Biochemist: An aspartate near the end of a helix marks this site on the target, a probable aspartate racemase from Alphaproteobacteria. The binder is a nanobody, and both chains are numbered sequentially, without an antibody scheme.

The target is: MPGLRRIGILGGMGVEATLELMKRVHAATPAEDDQDHVPMFVDMNPQVPSRIRHVIEKTGPDPGPVLAQMAARLELAGAQVLAMPCNTAHLYATQIEDAVGISLLNMPKLACAQAAQGMKRGGIVGILASPATNSSGLFGNFLARHEVQSAFPENEDGILASIRRIKKSGPTQTDITLLEREAASLVRRGAERVIIGCSEFSLVSERIRCPVPILDTLDVLVSEIVSFSGVRTKSPA

The starting binder is: QLQLVESGGGLVQAGGSMRLSCAASRNFGIVFMGWHRQAPGKQRELVAKIYEDLPLYADSVKGRFTISRDNTKNTVYLQMNSLKVEDTAVYYCAAKLEGLKDVYWGQGTQVTVSS

Structure prediction before any mutation:
């Protein structure tokens, strides 16, 4: 089975979200034996400086150089593509891509393209994500390429508090209730679809009730990983 | 747009040493330089890379190879010590420019390690 392509994972942002990506990739893989599964190199690095602190508070060490070094090490280990289960970290995607000769599967870019499929010009996609991604234009810029608008929760403090709680203690019903409330608010403001754009929120995305379709960025990344590795066709026995 | 010229290859006995050089036609905008190798019938593999001041190595060469850069000459070096027959390959210099997706390659230099 040496034909499967190897994935490098920039992980630890957060740890639980990285584990969830790996679990979903495993679950999505049609496998009869261990060798049919996606080969991965995982850099589980919770020491990456805070993306939210650096972007919103304009303080703390720059995550970019650390992420670029992680990428370079994964490439040297034999990774043939990179994946990063943290949407906010894609603010550093250019610096990551500059450090390597392999590609980064850009999770928010891919998710925005998928969310925009079949939408009319000027349609609205609601984004449940870190306020850092709003202030930086991460999702908004990708959606604008498809002539689609983005809307973000007005309750930025509540969203940030939820992300911090999940990173600290894992998700609870309080987080699900907040996300359902914020999704409902986005729908009232005209959102036709909602992106779950924070990997911590992905831990509960299946439990979030919403009157419009929800797209979890983590699921988009899972599909891209499985497709890139080549596991869609099983080797003959 | 960017030219890379390797030199320093040749024949060496196992256990010996050799130094490869790669001169870049310019230093502007280069974010990394590195060395790949391709043995007969095998795929090209990354051997060593220098990104800013950080040297990185494949496990197969750690402790034996050292990558370094001379910024005044736009040149990267690969010092290869304790050479093994398995190190026999064409060695290619590689570089990447800031903001571009493509990797630039040199013409390659043959390294042959005899037993």
């Amino acid at each position: 089975m040496p034909g499967l392509r190897r994935i490098g994972i920039l992980g630890g942002m957060g740890v639980e979200a990285t584990l969830e990506l790996m679990k979903r990739v495993h679950a999505a893989t049609p496998a009869e034996d261990d060798q049919d599964h996606v080969p991965m190199f995982v850099d589980m690095n919770p020491q990456v400086p805070s993306r939210i602190r650096h972007v919103i508070e304009k303080t703390g060490p720059d995550p970019g150089p650390v992420l670029a070094q992680m990428a370079a090490r994964l490439e040297l280990a034999g990774a043939q593509v990179l994946a990063m289960p943290c949407n906010t970290a894609h603010l550093y995607a250019t610096q990551i891509e500059d450090a390597v000769g392999i590609s980064l599967l850009n999770m928010p870019k891919l998710a925005c393209a998928q969310a925009a499929q079949g939408m009319k010009r000027g349609g609205i996609v609601g984004i449940l994500a870190s306020p850092a991604t709003n202030s930086s234009g991460l999702f908004g810029n990708f959606l604008a390429r498809h002539e689609v608008q983005s809307a973000f929760p007005e309750n930025e403090d509540g969203i940030l508090a939820s992300i911090r709680r999940i990173k600290k203690s894992g998700p609870t019903q309080t987080d699900i209730t907040l996300l359902e409330r914020e999704a409902a608010s986005l729908v009232r403001r005209g959102a036709e679809r909602v992106i779950i754009g924070c990997s911590e929120f992905s831990l509960v995305s299946e439990r979030i009730r919403c009157p419009v379709p929800i797209l979890d960025t983590l699921d988009v990344l899972v599909s891209e990983i499985v497709s890139f590795s080549g596991v869609r066709t099983k080797s003959p026995a | 747009q960017l030219q890379l010229v390797e030199s320093g290859g040749g024949l060496v006995q196992a256990g010996g040493s050799m130094r490869l050089s790669c001169a870049a036609s310019r230093n502007f905008g280069i974010v990394f330089m590195g060395w790949h190798r391709q043995a007969p019938g095998k795929q090209r593999e990354l051997v060593a890379k220098i990104y800013e001041d950080l040297p990185l190595y494949a496990d197969s060469v750690k402790g034996r190879f050292t990558i370094s850069r001379d910024n005044t000459k736009n040149t990267v070096y690969l010092q290869m010590n304790s050479l093994k027959v398995e190190d026999t390959a064409v060695y290619y210099c590689a570089a990447k420019l800031e903001g571009l997706k493509d990797v630039y390659w040199g013409q390659g230099t043959q390294v042959t390690v005899s037993s």

How do they meet?

Structural biologist: Every structure and binding effect here is computed, not measured. That aspartate, target Asp98, meets binder Val31 in CDR1 and Lys96 and Gly99 in CDR3. CDR2 lies along the target helix spanning Ala68 to Leu76, where binder Lys49 forms a salt bridge with target Glu75. Each trial edits the best design so far, the template.

Biochemist: What does Tyr57→Val do in CDR2?

Structural biologist: It is predicted to be helpful, and joins the template. Either side chain only grazes target Leu76. Binder Tyr51 gains contact with target Gln69, so the benefit may be indirect.

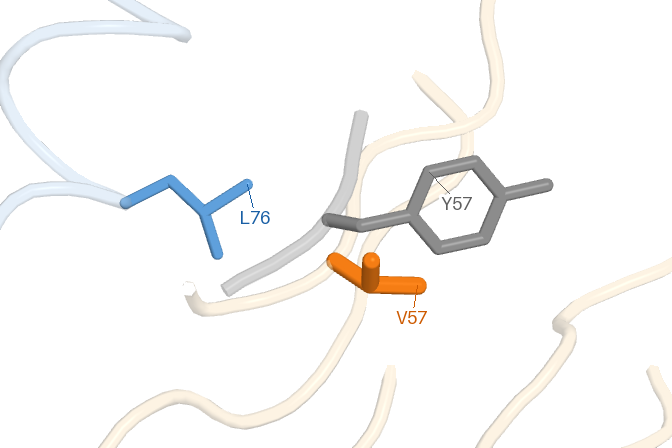
Tyr57→Val beside target Leu76, with the old side chain gray, the new one orange and the target blue. These views use one predicted model apiece and draw its polar contacts as dashes; the text goes by what most predictions agree on, which may be fewer bonds.

Biochemist: And Leu56→Ile next door?

Structural biologist: That is expected to hurt badly, so leucine stays. Leu56 rests against target Ala72, Arg73 and Leu76, whereas the variant has no reliable placement. Isoleucine branches closer to the backbone and may fit this helical surface poorly.

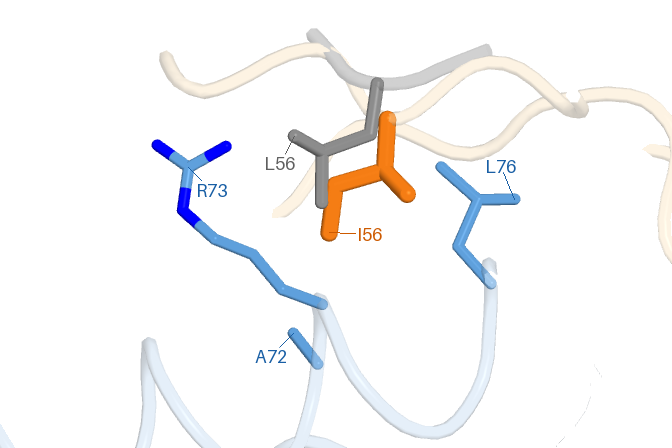
Leu56→Ile, overlaid on the template's pose, with target Ala72, Arg73 and Leu76.

Biochemist: What about Phe32→Trp in CDR1?

Structural biologist: It is predicted to be harmful, and the template stands. Both rings lie against target Ala99 and Val100. Tryptophan adds a hydrogen bond to the backbone of target Asp98, but binder Lys96 loses its packing on that residue, which may offset the gain.

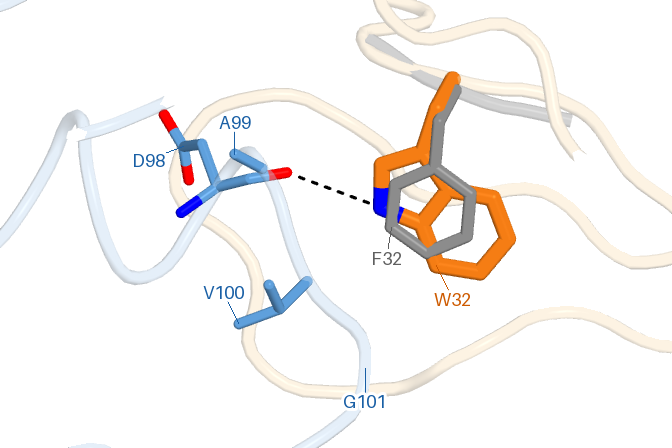
Phe32→Trp with target Asp98, Ala99, Val100 and Gly101.

Biochemist: How does Leu56→His fare with Val57→Ile?

Structural biologist: The pair is predicted to be very harmful and is dropped. No dependable complex emerges. Polar histidine may be a poor substitute for leucine against target Ala72, Arg73 and Leu76, though this trial cannot separate the edits.

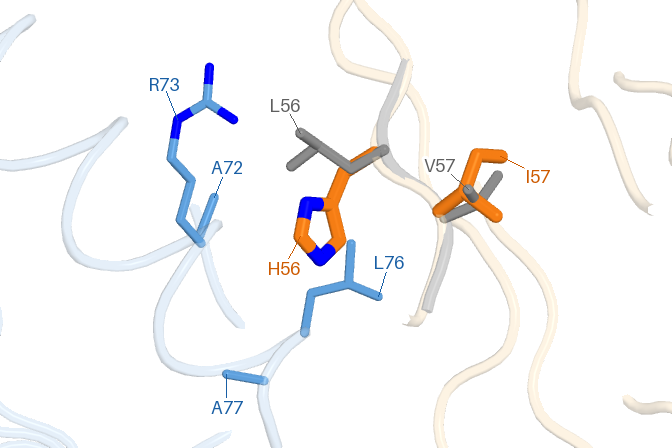
Leu56→His and Val57→Ile, overlaid on the template's pose, with target Ala72, Arg73, Leu76 and Ala77.

Biochemist: Suppose Phe32→Trp comes with Glu98→Arg in CDR3?

Structural biologist: Together they are expected to help, and both enter the template. Binder Glu98 puts a negative charge near target Asp98, which arginine only brushes. Trp32 bonds to that aspartate's backbone and contacts target Ala99, Val100 and Gly101, while binder Leu54 and Leu56 lose some helix packing. Since tryptophan alone hurts, the arginine edit appears to tip the balance, probably by relieving repulsion.

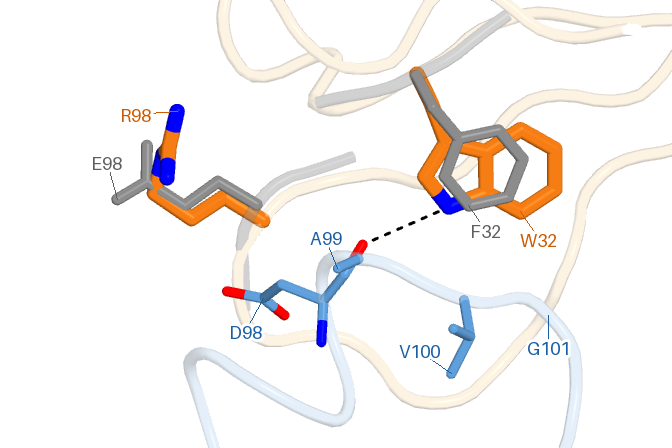
Phe32→Trp and Glu98→Arg with target Asp98, Ala99, Val100 and Gly101.

Biochemist: What happens on reversing position 57, with Val57→Tyr?

Structural biologist: It is predicted to be harmless but no better, so valine remains. Both residues skim target Leu76. Added packing, of binder Lys49 on target Leu76 and binder Leu54 on target Gln69, brings no clear advantage.

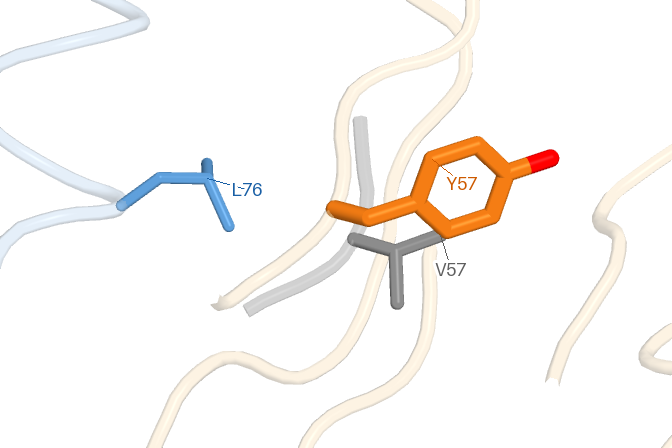
Val57→Tyr beside target Leu76.

Biochemist: And Tyr51→Phe in CDR2?

Structural biologist: Little change is expected, and the template keeps tyrosine. Phenylalanine preserves the contacts with target Ala68 and Ala99 and adds Gln69, suggesting that the hydroxyl is dispensable.

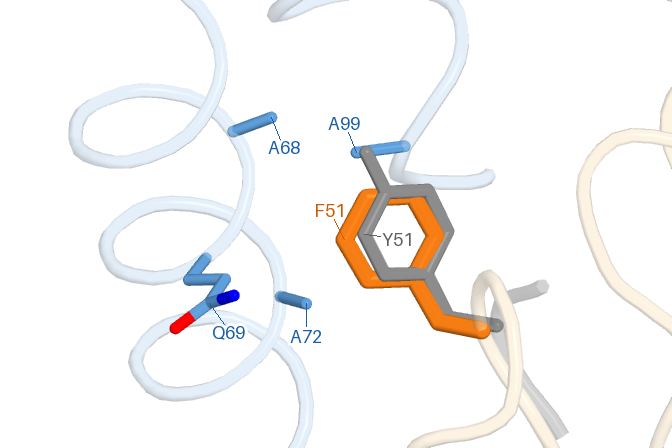
Tyr51→Phe with target Ala68, Gln69, Ala72 and Ala99.

Biochemist: In CDR3, what comes of Lys96→Ile?

Structural biologist: The edit is expected to hurt severely and is set aside. Lysine donates hydrogen bonds to the backbone of target Glu97 and Val100. Isoleucine's side chain has neither the reach nor a donor, which probably explains why the binder finds no convincing position.

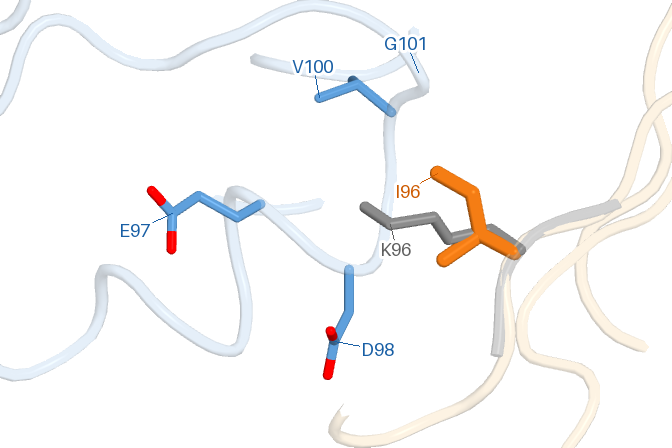
Lys96→Ile, overlaid on the template's pose, with target Glu97, Asp98, Val100 and Gly101.

Biochemist: How about Val57→Pro with Leu97→Asp?

Structural biologist: They are predicted to be very harmful, and neither is kept. The original residues only graze target Leu76 and Asp98, respectively, yet the variant's placement is uncertain. Proline could distort the binder's backbone, or the new aspartate could repel target Asp98.

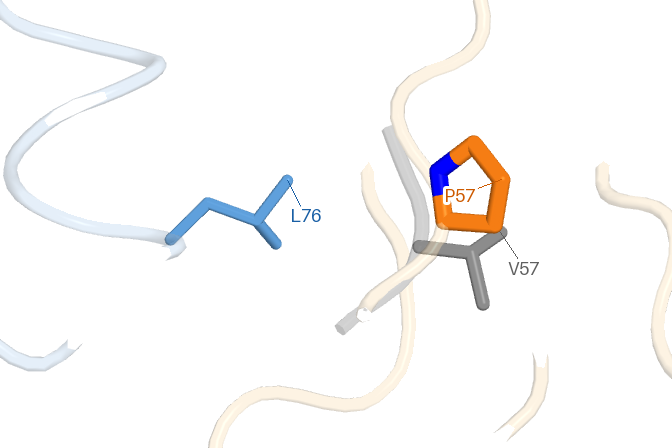
Val57→Pro beside target Leu76.

Biochemist: And Ala58→Phe with Val103→Leu?

Structural biologist: This combination is expected to hurt greatly, leaving the template unchanged. Binder Ala58 in CDR2 scarcely reaches target Leu76, and Val103 in CDR3 rests on target Gly101. The variant gives no trustworthy arrangement, perhaps because one or both larger side chains crowd their surroundings.

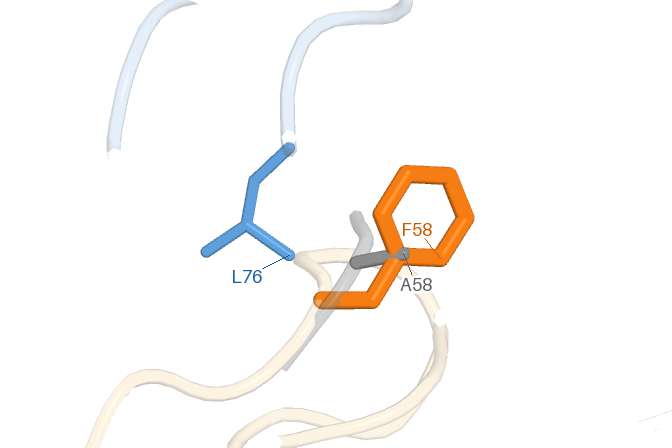
Ala58→Phe beside target Leu76.

Biochemist: What does Val57→Tyr do alongside Leu97→Glu?

Structural biologist: The pair is predicted to be strongly harmful and is discarded. Before and after, these positions make only glancing contact with target Leu76 and Asp98. Val57→Tyr alone is neutral on this template, which points to the glutamate. The contacts show no cause, but repulsion from target Asp98 would fit both acidic replacements of binder Leu97.

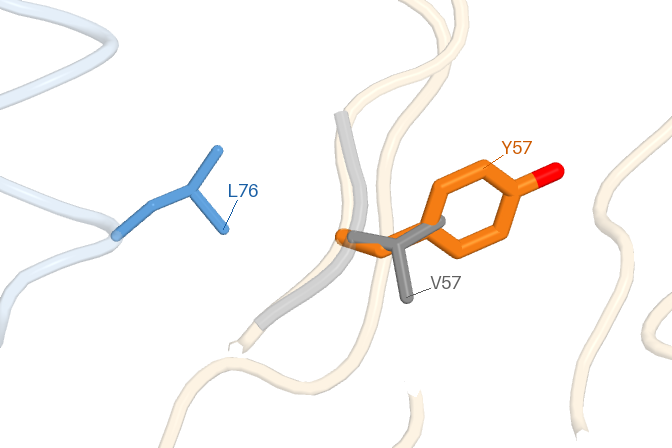
Val57→Tyr near target Leu76.

Biochemist: And Tyr51→Leu alongside Val57→Tyr?

Structural biologist: These edits are predicted to be helpful, and the template takes both. Leu51 trades target Ala68 for Gln69 and keeps Ala99, while position 57 still skims target Leu76. Binder Leu54 regains target Gln69, and binder Leu56 regains target Ala72 and Arg73. With Val57→Tyr neutral alone, the smaller leucine may be letting CDR2 settle against the helix, although the edits could cooperate.

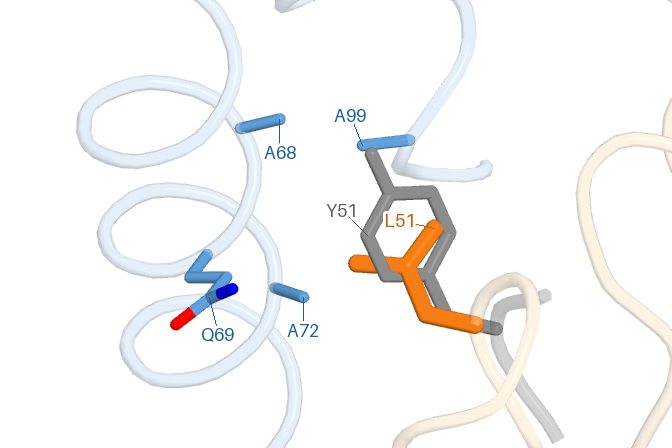
Tyr51→Leu with target Ala68, Gln69, Ala72 and Ala99.

Biochemist: What follows from Lys96→Tyr with Val103→Leu?

Structural biologist: They are expected to hurt badly, so neither carries forward. In the template, Lys96 bonds to the backbone of target Glu97 and Val100, while Val103 now hardly meets target Gly101. The variant cannot be placed reliably. Losing the lysine is a plausible cause, given Lys96→Ile, but Leu103 may contribute.

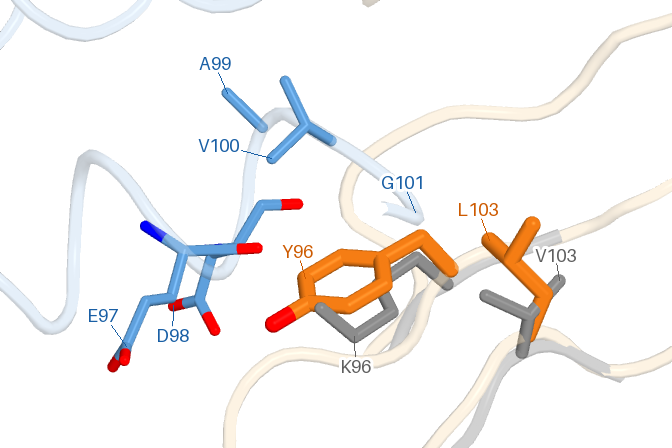
Lys96→Tyr and Val103→Leu, overlaid on the template's pose, with target Glu97 through Gly101.

Biochemist: How do Lys49→Gln and Arg98→Ile fare?

Structural biologist: They are predicted to be highly harmful, and the template holds. Lys49 pairs with target Glu75, lies against Leu76 and bonds to the backbone of Ala99, whereas binder Arg98 merely brushes target Asp98. Neutral glutamine cannot form the salt bridge, which may explain the lack of a credible complex, though neither edit is tested alone.

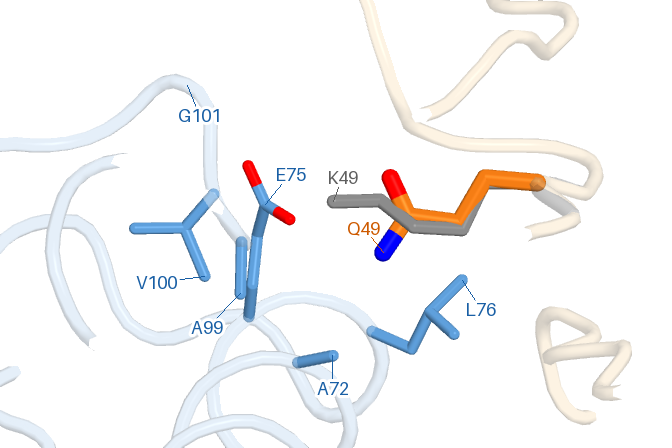
Lys49→Gln, overlaid on the template's pose, with target residues including Glu75, Leu76 and Ala99.

Biochemist: What about Tyr57→Asp with Arg98→Tyr?

Structural biologist: The pair is expected to hurt and is not adopted. Their light contacts with target Leu76 and Asp98 persist and do not explain the result. A more negative binder may suit this acidic site less well.

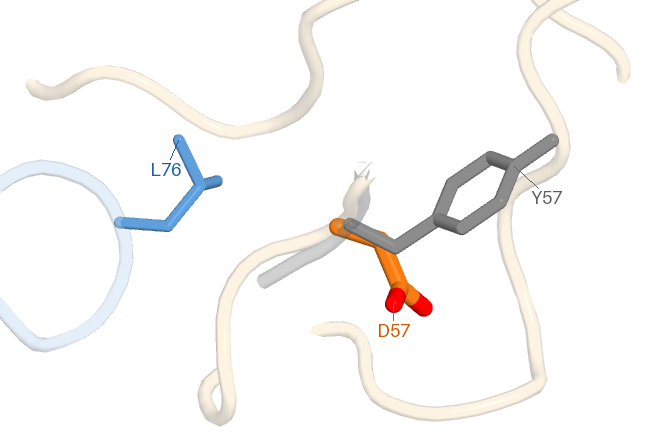
Tyr57→Asp beside target Leu76.

Biochemist: Which design comes out best overall?

Structural biologist: The one carrying Phe32→Trp, Tyr51→Leu and Glu98→Arg, with position 57 back at tyrosine. It is predicted to be far better than the start, and its interface is modelled with confidence.

Its sequence is: QLQLVESGGGLVQAGGSMRLSCAASRNFGIVWMGWHRQAPGKQRELVAKILEDLPLYADSVKGRFTISRDNTKNTVYLQMNSLKVEDTAVYYCAAKLRGLKDVYWGQGTQVTVSS

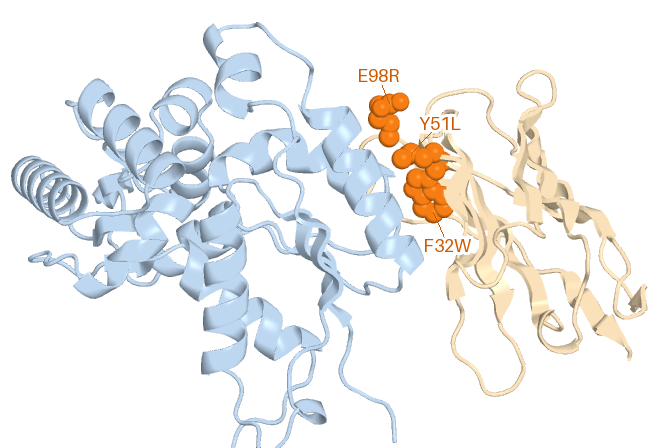
The whole final complex, with the target pale blue, the binder pale orange and side chains that differ from the start as orange spheres.

Biochemist: So what does this target want from a binder?

Structural biologist: The predictions favor lysines at binder positions 49 and 96, the first pairing with target Glu75 and both bonding to backbone around the helix end. They favor leucine at binder 56 against target Ala72, Arg73 and Leu76, supported by leucines at binder 51 and 54 beside target Gln69. An aromatic ring at binder 32 covers target Ala99 and Val100, though tryptophan comes out ahead only in company with Arg98. Binder 57 accepts tyrosine or valine.

They argue against replacing either lysine or Leu56 and, less certainly, against enlarging binder 58 and 103 together. They also favor keeping acidic side chains out of binder positions 97 and 98, next to target Asp98, even where direct contact is slight.